Client: The target is LptA, the periplasmic component of the lipooligosaccharide transport system from Campylobacterales. What is its binding site like?

Consultant: It lies mostly on strands, where hydrophobic and aromatic side chains sit among lysines and arginines. The structures and binding effects here all come from computation, not measurement.

Client: The target sequence is: MKKLFILLFFTASILMATSNKLIIDAKKFEGNDGKGVSIFTGDVKLRKQQDKLDSDRLEVYMSKKNANQKRVPLRYVAIGNVTFTIISQNNKQYEGKGNKVIYYPQEDRYVIIGNGFIKEKVEDRKVYGDKIFIDQKTGEAKVNGTDNKPVRFIINLEDNKKDNGTKK

The starting minibinder, 88 residues long, is: NRIRLRLNGKSISVSKFEFELLFDLYFMGGSSMPDQVKDLIMSVWSNDYDSEVSDSDSDSDSDEDLSEEEREERAEAVLRRLKALLAQ

Predicted starting complex, target first:
């Protein structure tokens, strides 16, 4: 009886430990630990839990190396045919595309540059723009177009008199 | 080719690369960056920053083969110049 409960507890601990893994697959890797820069090229696939990013190239910039401190990623710079999916808390789900995407993990911020597209899946909202900024902690978003590619929003208006309980 | 950063009635001129490093410094958090500088960065990014820059090929720019530490120090140098404008 006690041994069975101990095994279930260890299994749960193992699952919690593996939930934070970052997996990056690519054709080539070039890194310089002294510079804090890692470069992945060719069919790059980044995975973390349910979050996904695909690109032609990915650059990872790491914090300064200090004694007794673990290096942490400061930003991910994805370049070329970038696509991504983000599953956030409170059932917010994003799918996006762009020529370049920058993710800042400490602040949970995304920047999309060039032929940007983002879709919020729960309310089926779509945004097209040249520059898109998303702050996941605050829900703030900013979008800019160019002279010949304006910002485009596509929004479902079928429930224009519903209260705030159905809005996310 | 150069981006003008205007603050407190004065300005400095930076390269696109230097502006991008300053932008990264802001977005990575933990900076003691004044609100006026944050507002300036977002205003320039929204209104003046041209996303149609020629290329993102890193091997074409030997002077830009910087470590992350060097990139951060260069961004901090730009920030110090902007802080100096506020102090005048």
């Amino acid at each position: 009886m006690k041994k069975l409960f101990i095994l279930l507890f260890f299994t749960a601990s193992i699952l919690m430990a593996t939930s934070n893994k970052l997996i990056i697959d690519a054709k080539k890797f070039e890194g310089n630990d002294g510079k804090g820069v890692s470069i992945f090229t060719g069919d790059v696939k980044l995975r973390k839990q349910q979050d996904k990013l695909d690109s032609d190239r990915l650059e990872v910039y790491m914090s300064k190396k200090n004694a007794n401190q673990k290096r942490v990623p400061l930003r991910y710079v994805a370049i070329g045919n970038v696509t991504f999916t983000i599953i956030s808390q409170n059932n917010k789900q994003y799918e996006g595309k762009g020529n370049k995407v920058i993710y800042y993990p400490q602040e949970d911020r995304y920047v999309i540059i060039g032929n940007g597209f983002i879709k919020e899946k729960v309310e089926d909202r779509k945004v097209y723009g040249d520059k898109i900024f998303i702050d996941q902690k605050t829900g703030e978003a900013k979008v800019n177009g160019t002279d010949n590619k304006p910002v485009r929003f596509i929004i479902n208006l079928e429930d224009n008199k519903k209260d705030n309980g159905t809005k996310k | 080719n150069r981006i003008r950063l205007r603050l407190n009635g004065k300005s400095i001129s930076v390269s696109k690369f230097e502006f991008e490093l300053l932008f990264d410094l802001y977005f990575m958090g933990g900076s003691s960056m004044p609100d006026q500088v944050k507002d300036l960065i977002m205003s320039v990014w929204s209104n003046d920053y041209d996303s149609e820059v020629s290329d993102s090929d890193s091997d074409s720019d030997s002077d830009e083969d910087l470590s992350e530490e060097e990139r951060e120090e260069r961004a901090e140098a730009v920030l110090r110049r902007l802080k100096a404008l506020l102090a005048q």

Each mutant is compared with the parent sequence, the best design so far. The first carries p.Tyr49Arg and p.Ser67Ile, in binder loops. Tyr49 makes a backbone hydrogen bond to target Lys131, and Ser67 rests against target Lys35. Do these changes disrupt association?

Consultant: Yes, predicted association is severely disrupted, and no reliable pose emerges. Arginine may be repelled by the nearby lysine, but either change could be responsible.

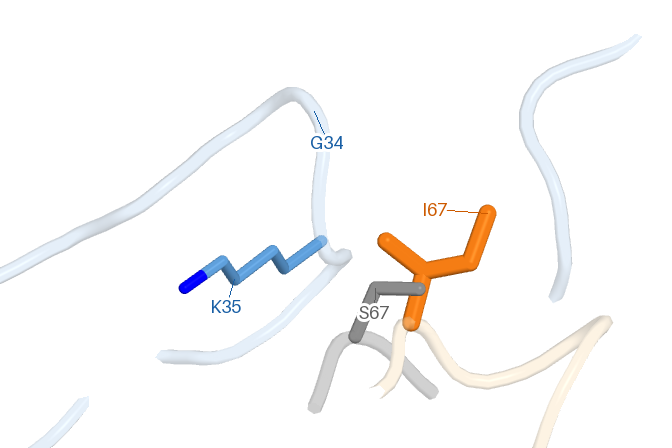
The p.Ser67Ile change is shown beside target Gly34 and Lys35, with the old side chain gray, the new one orange and target residues blue. In every panel, a dashed line is a polar contact in that particular model; the text follows the consensus of the predictions, so the two can differ.

Client: In the binder's first helix, Phe23 touches target Val111, while Asp24 forms a salt bridge with target Arg75 and a hydrogen bond to target Tyr104. Do p.Phe23Asp and p.Asp24Thr give the target a stronger partner?

Consultant: No, a far weaker one is predicted, with uncertain placement. Putting a charge beside valine and removing the charge that pairs with arginine could both be costly.

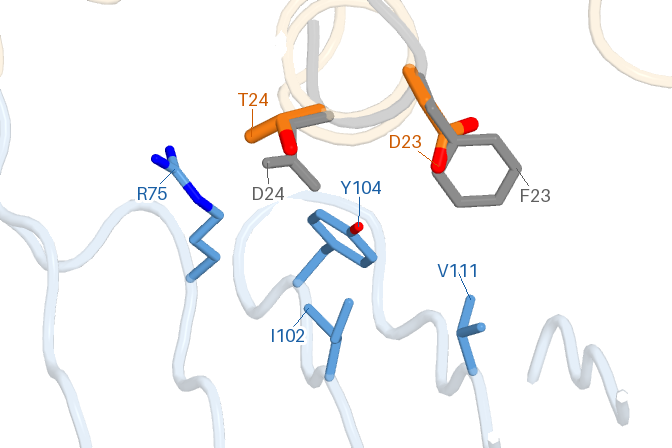
The p.Phe23Asp and p.Asp24Thr changes are overlaid on the parent's pose, near target Arg75, Tyr104 and Val111.

Client: Now p.Asp24Thr comes with p.Met28Phe. Binder Met28 lies against target Leu74 and shares target Arg75 and Tyr104 with Asp24. Describe how this mutant binds.

Consultant: It is expected to bind much more weakly than the parent sequence, and its pose is unresolved. Threonine cannot form the salt bridge, and a rigid ring may fit poorly where methionine can bend.

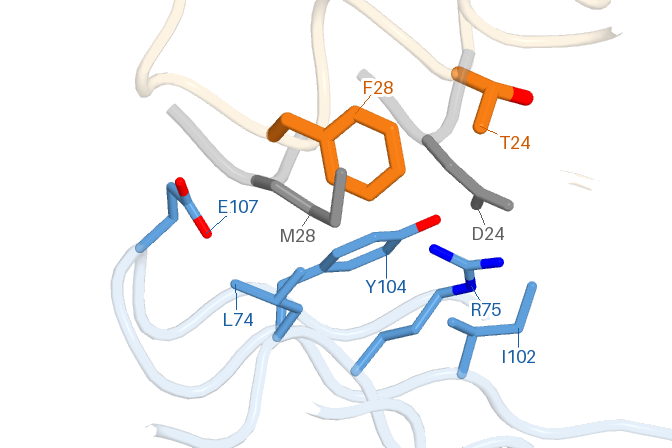
The p.Asp24Thr and p.Met28Phe changes appear with target Leu74, Arg75 and Tyr104.

Client: Binder Lys16, in the first helix, has no lasting target contact, and Ser46, in the second, only grazes target Lys131 and Asn144. Is p.Lys16Glu with p.Ser46Ile beneficial, detrimental or neutral?

Consultant: Beneficial, by prediction, so both enter the parent sequence. Ile46 nestles against target Lys142 and Asn144, with a backbone hydrogen bond to the latter. Binder Met42 also reaches Lys142, while binder Tyr49 and Ser51 lose hydrogen bonds. Isoleucine's larger nonpolar surface probably helps, though its effect is not isolated.

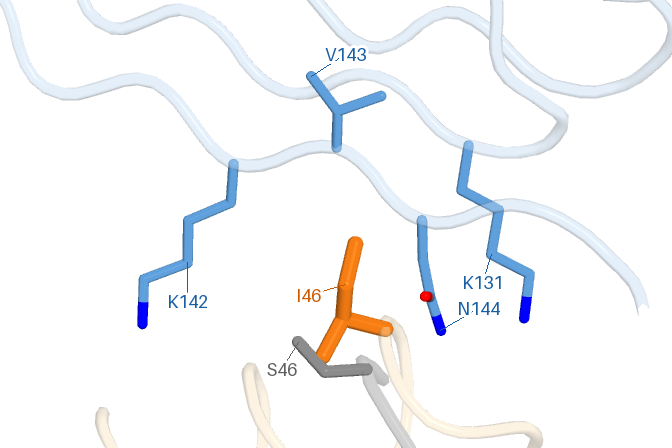
The p.Ser46Ile change is drawn with target Lys131, Lys142, Val143 and Asn144.

Client: Beside that isoleucine, binder Trp45 covers target Val111, Ile113, Lys131 and Phe133, with a backbone hydrogen bond to Lys131. What is your verdict on p.Trp45Tyr with p.Ile46Glu?

Consultant: Unfavourable; computed binding falls sharply, leaving no trustworthy pose. A smaller ring and a charged neighbour plausibly undermine the second helix's hydrophobic packing.

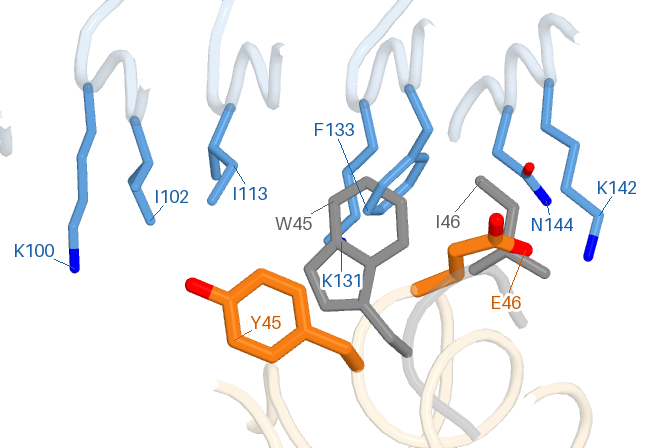
The p.Trp45Tyr and p.Ile46Glu changes appear near target Ile113, Lys131, Phe133 and Lys142.

Client: Binder Phe27, in the first helix, contacts target Tyr104, Arg109, Val111 and Phe133. Glu69, in the third, touches target Lys64. Characterise the outcome of p.Phe27Tyr with p.Glu69Asp.

Consultant: Greatly impaired binding is predicted, without a dependable pose. Both changes look conservative, but the added hydroxyl may be hard to bury, and aspartate has less reach.

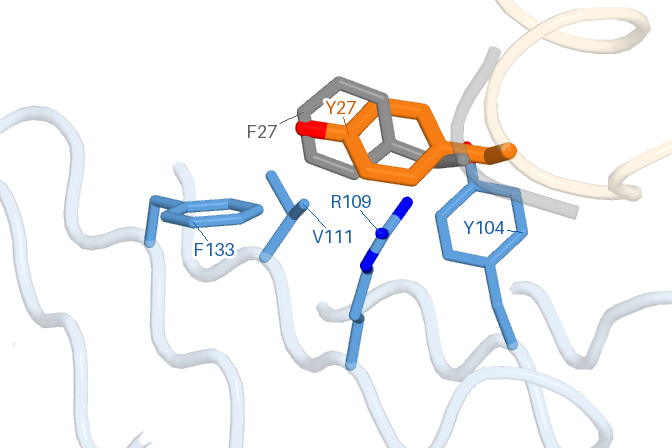
The p.Phe27Tyr change is shown among target Tyr104, Arg109, Val111 and Phe133.

Client: In the binder's third helix, Arg71 leans on target Tyr61 near target Arg75, and Glu72 brushes target Leu74. Do p.Arg71Met and p.Glu72Phe disrupt association?

Consultant: Yes, modelled association is badly disrupted, and the binder cannot be placed reliably. Removing a positive charge near Arg75 looks helpful on paper, so the contacts do not readily explain this.

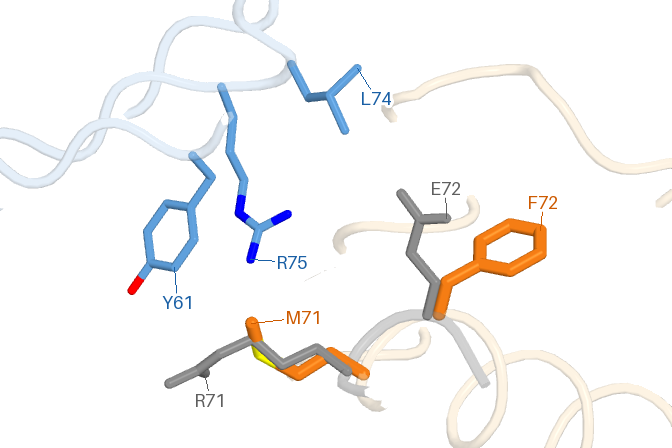
The p.Arg71Met and p.Glu72Phe changes appear beside target Tyr61, Leu74 and Arg75.

Client: Binder Phe23 touches target Val111, and Glu72 has that faint contact with target Leu74. Do p.Phe23Leu and p.Glu72Ser make a stronger partner?

Consultant: No, the prediction is a weaker one. Neither new residue keeps a steady contact. Packing also disappears between binder Asp24 and target Tyr104, and between binder Phe27 and target Arg109, suggesting that the first helix sits less snugly.

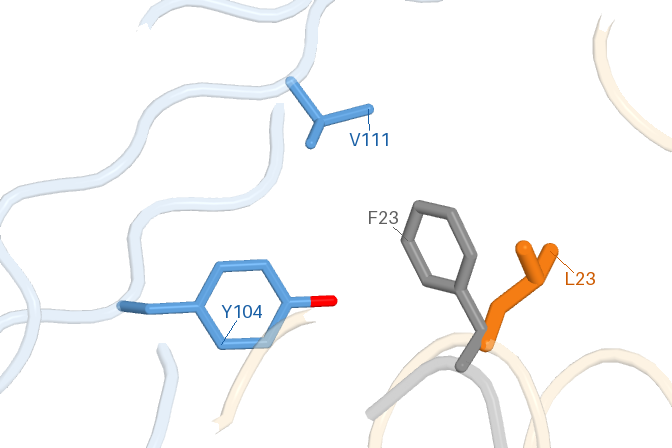
The p.Phe23Leu change is drawn with target Tyr104 and Val111.

Client: At those same positions, describe how the mutant with p.Phe23Ala and p.Glu72Lys binds.

Consultant: It is predicted to bind about as well as the parent sequence, which is kept. Neither new residue holds the target, and the first helix loses some packing. However, binder Ile46 reaches target Lys131 and binder Asn47 hydrogen-bonds to target Asn144, perhaps compensating. The Phe23 ring therefore seems dispensable in this combination.

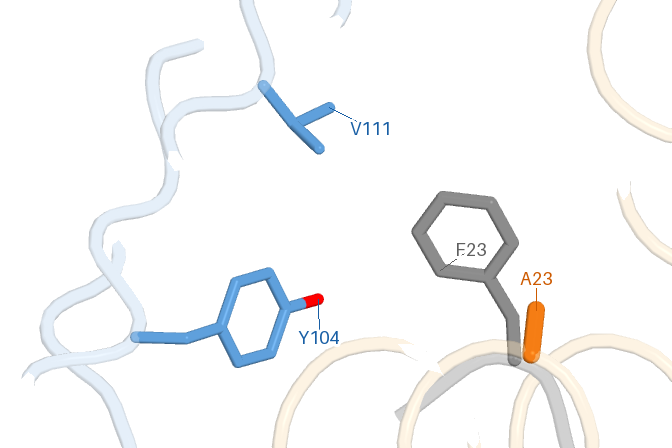
The p.Phe23Ala change is drawn with target Tyr104 and Val111.

Client: Binder Asp24 bonds to target Arg75 and Tyr104, and Phe27 covers the patch around target Phe133. Choose a label for p.Asp24Glu with p.Phe27Leu.

Consultant: Strongly detrimental, in the prediction. Leu27 keeps most of the ring's contacts, but Glu24 hardly reaches its partners, and binder Met28 and Glu68 lose contacts too. Side-chain length probably matters at position 24, even with the charge preserved.

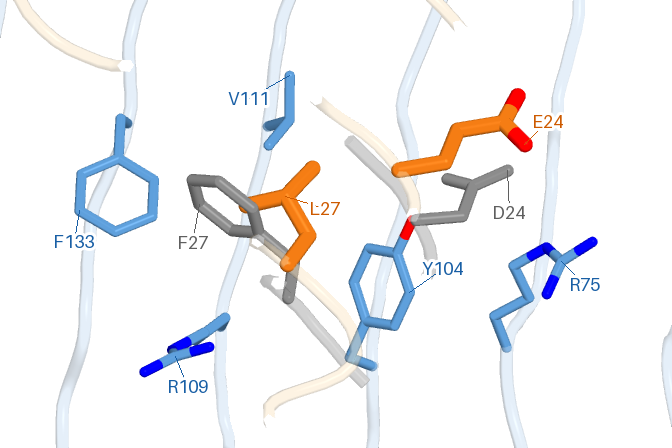
The p.Asp24Glu and p.Phe27Leu changes appear with target Arg75, Tyr104, Val111 and Phe133.

Client: Binder Asn47 skims target Asn144. Glu68, in the third helix, touches target Tyr61 and Leu74, forms a salt bridge with target Arg75 and bonds backbone to backbone with target Lys35. What is your verdict on p.Asn47Asp with p.Glu68Asn?

Consultant: Unfavourable; expected binding goes down. Asp47 stays marginal. Asn68 keeps Lys35 and Tyr61 and hydrogen-bonds to target Arg75 and the Met62 backbone. These bonds apparently do not replace the salt bridge and Leu74 packing.

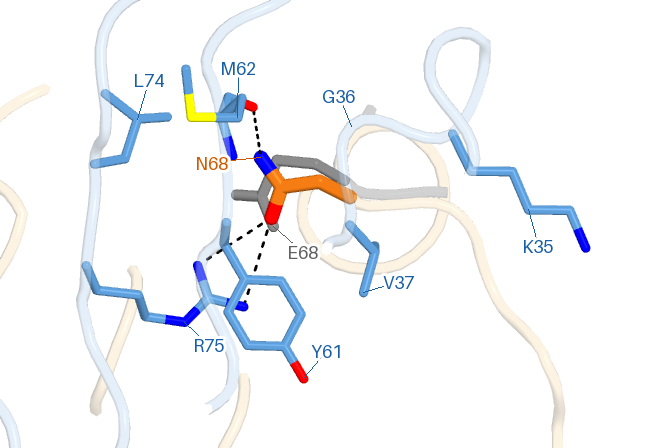
The p.Glu68Asn change is shown with target Lys35, Tyr61, Met62, Leu74 and Arg75.

Client: Binder Tyr26 makes a backbone hydrogen bond to target Arg109, close to Asp24 and its salt bridge. Characterise the outcome of p.Asp24Leu with p.Tyr26Gln.

Consultant: Computed binding is heavily impaired, with no clear pose. Leucine can make neither of aspartate's polar bonds, a likely cause, although glutamine may contribute.

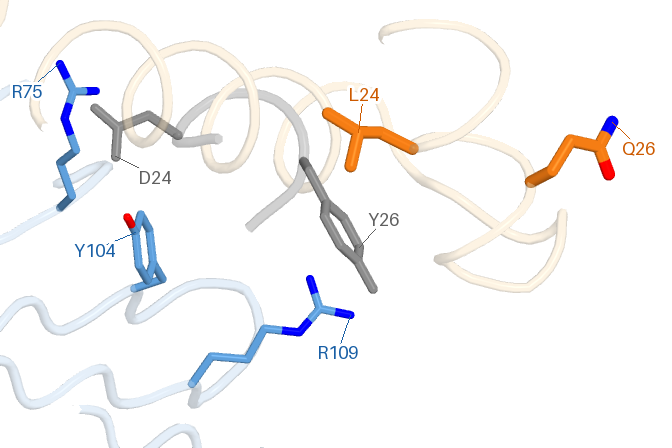
The p.Asp24Leu and p.Tyr26Gln changes are overlaid on the parent's pose, beside target Arg75, Tyr104 and Arg109.

Client: Binder Val14, in the second strand, has no steady target contact, whereas Phe27 meets target Tyr104, Arg109, Val111 and Phe133. Do p.Val14Ile and p.Phe27Met disrupt association?

Consultant: No, association is predicted to improve, and both join the parent sequence. Ile14 stays off the interface. Met27 retains Tyr104, Phe133 and the backbone hydrogen bond to Arg109, but packs less widely, so contacts alone do not explain the gain. Methionine may fit more easily, or isoleucine may steady the binder's fold.

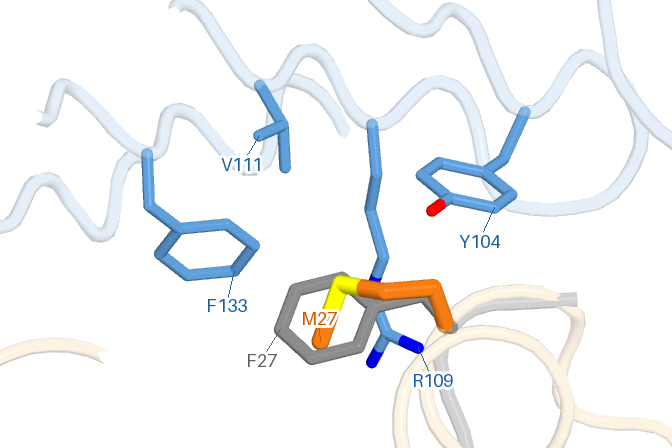
The p.Phe27Met change is shown among target Tyr104, Arg109, Val111 and Phe133.

Client: Binder Asp24 and Glu68 both form salt bridges with target Arg75. Do p.Asp24Tyr and p.Glu68Asp give a stronger partner?

Consultant: No, a much weaker one is expected. Tyr24 touches target Arg75 and Tyr104 without the polar bonds, and Asp68 merely grazes target Lys35. Losing both salt bridges probably outweighs some packing gained elsewhere.

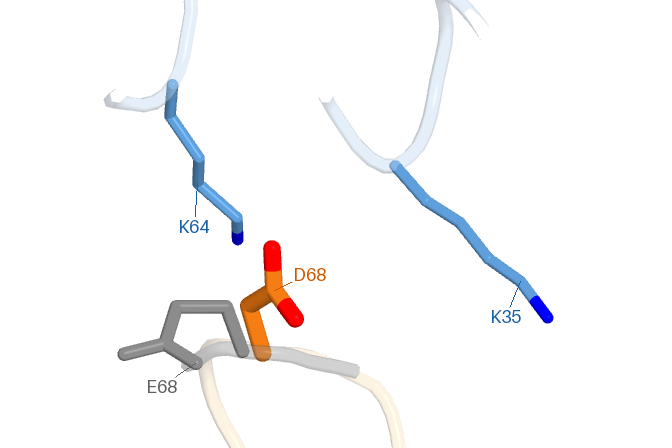
The p.Glu68Asp change appears near target Lys35 and Lys64, with the old binder overlaid on the new pose.

Client: In the binder's second helix, Met42 contacts target Phe133 and Lys142, and Ile46 lies along target Lys142, Val143 and Asn144. Describe binding with p.Met42Ile and p.Ile46Glu.

Consultant: It is modelled as weaker than with the parent sequence. Ile42 scarcely reaches Lys142, and Glu46 retains only packing against Asn144. A new salt bridge between binder Glu20 and target Lys100 seems insufficient to offset the lost nonpolar contact.

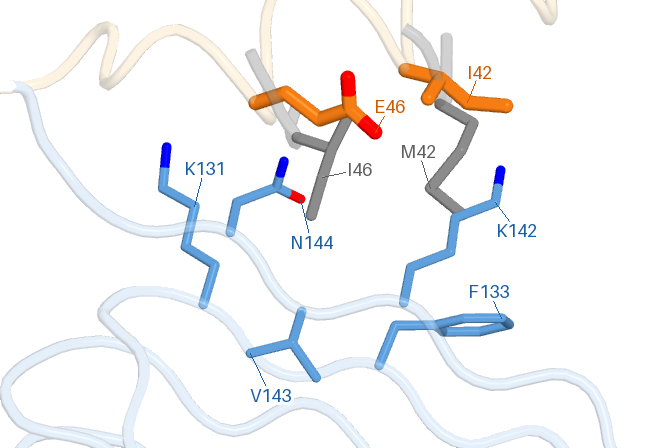
The p.Met42Ile and p.Ile46Glu changes appear with target Phe133, Lys142, Val143 and Asn144.

Client: Which design is best overall?

Consultant: The one carrying p.Val14Ile, p.Lys16Glu, p.Phe27Met and p.Ser46Ile, which has a confidently modelled interface and is predicted to bind far better than the start: NRIRLRLNGKSISISEFEFELLFDLYMMGGSSMPDQVKDLIMSVWINDYDSEVSDSDSDSDSDEDLSEEEREERAEAVLRRLKALLAQ

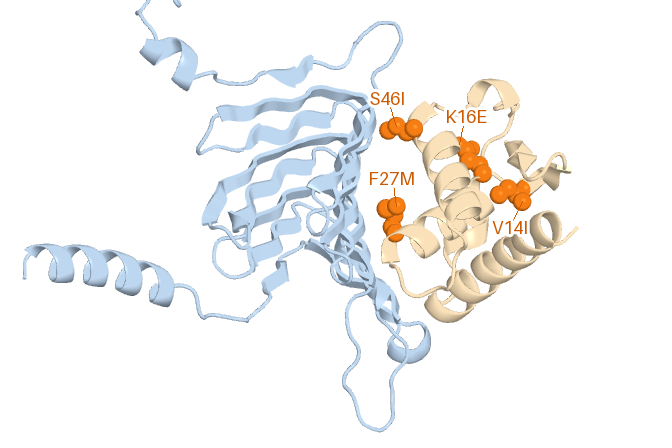
The whole final complex shows the target in pale blue and the binder in pale orange, with side chains that differ from the start as orange spheres.

Client: What does this target want from a binder?

Consultant: The predictions favour acids of particular lengths, binder Asp24 and Glu68, around target Arg75. They also favour nonpolar packing along the strands: flexible Met27 and Met28 around target Tyr104, Met42 and broad Trp45 on target Phe133, and Ile46 along target Lys142 to Asn144. Binder Phe23 appears more negotiable.

They argue against resizing or neutralising those acids, putting glutamate at binder position 46 or tyrosine at 27 or 45, and making positions 71 and 72 both hydrophobic. Since the changes come in pairs, each single-position preference remains an inference.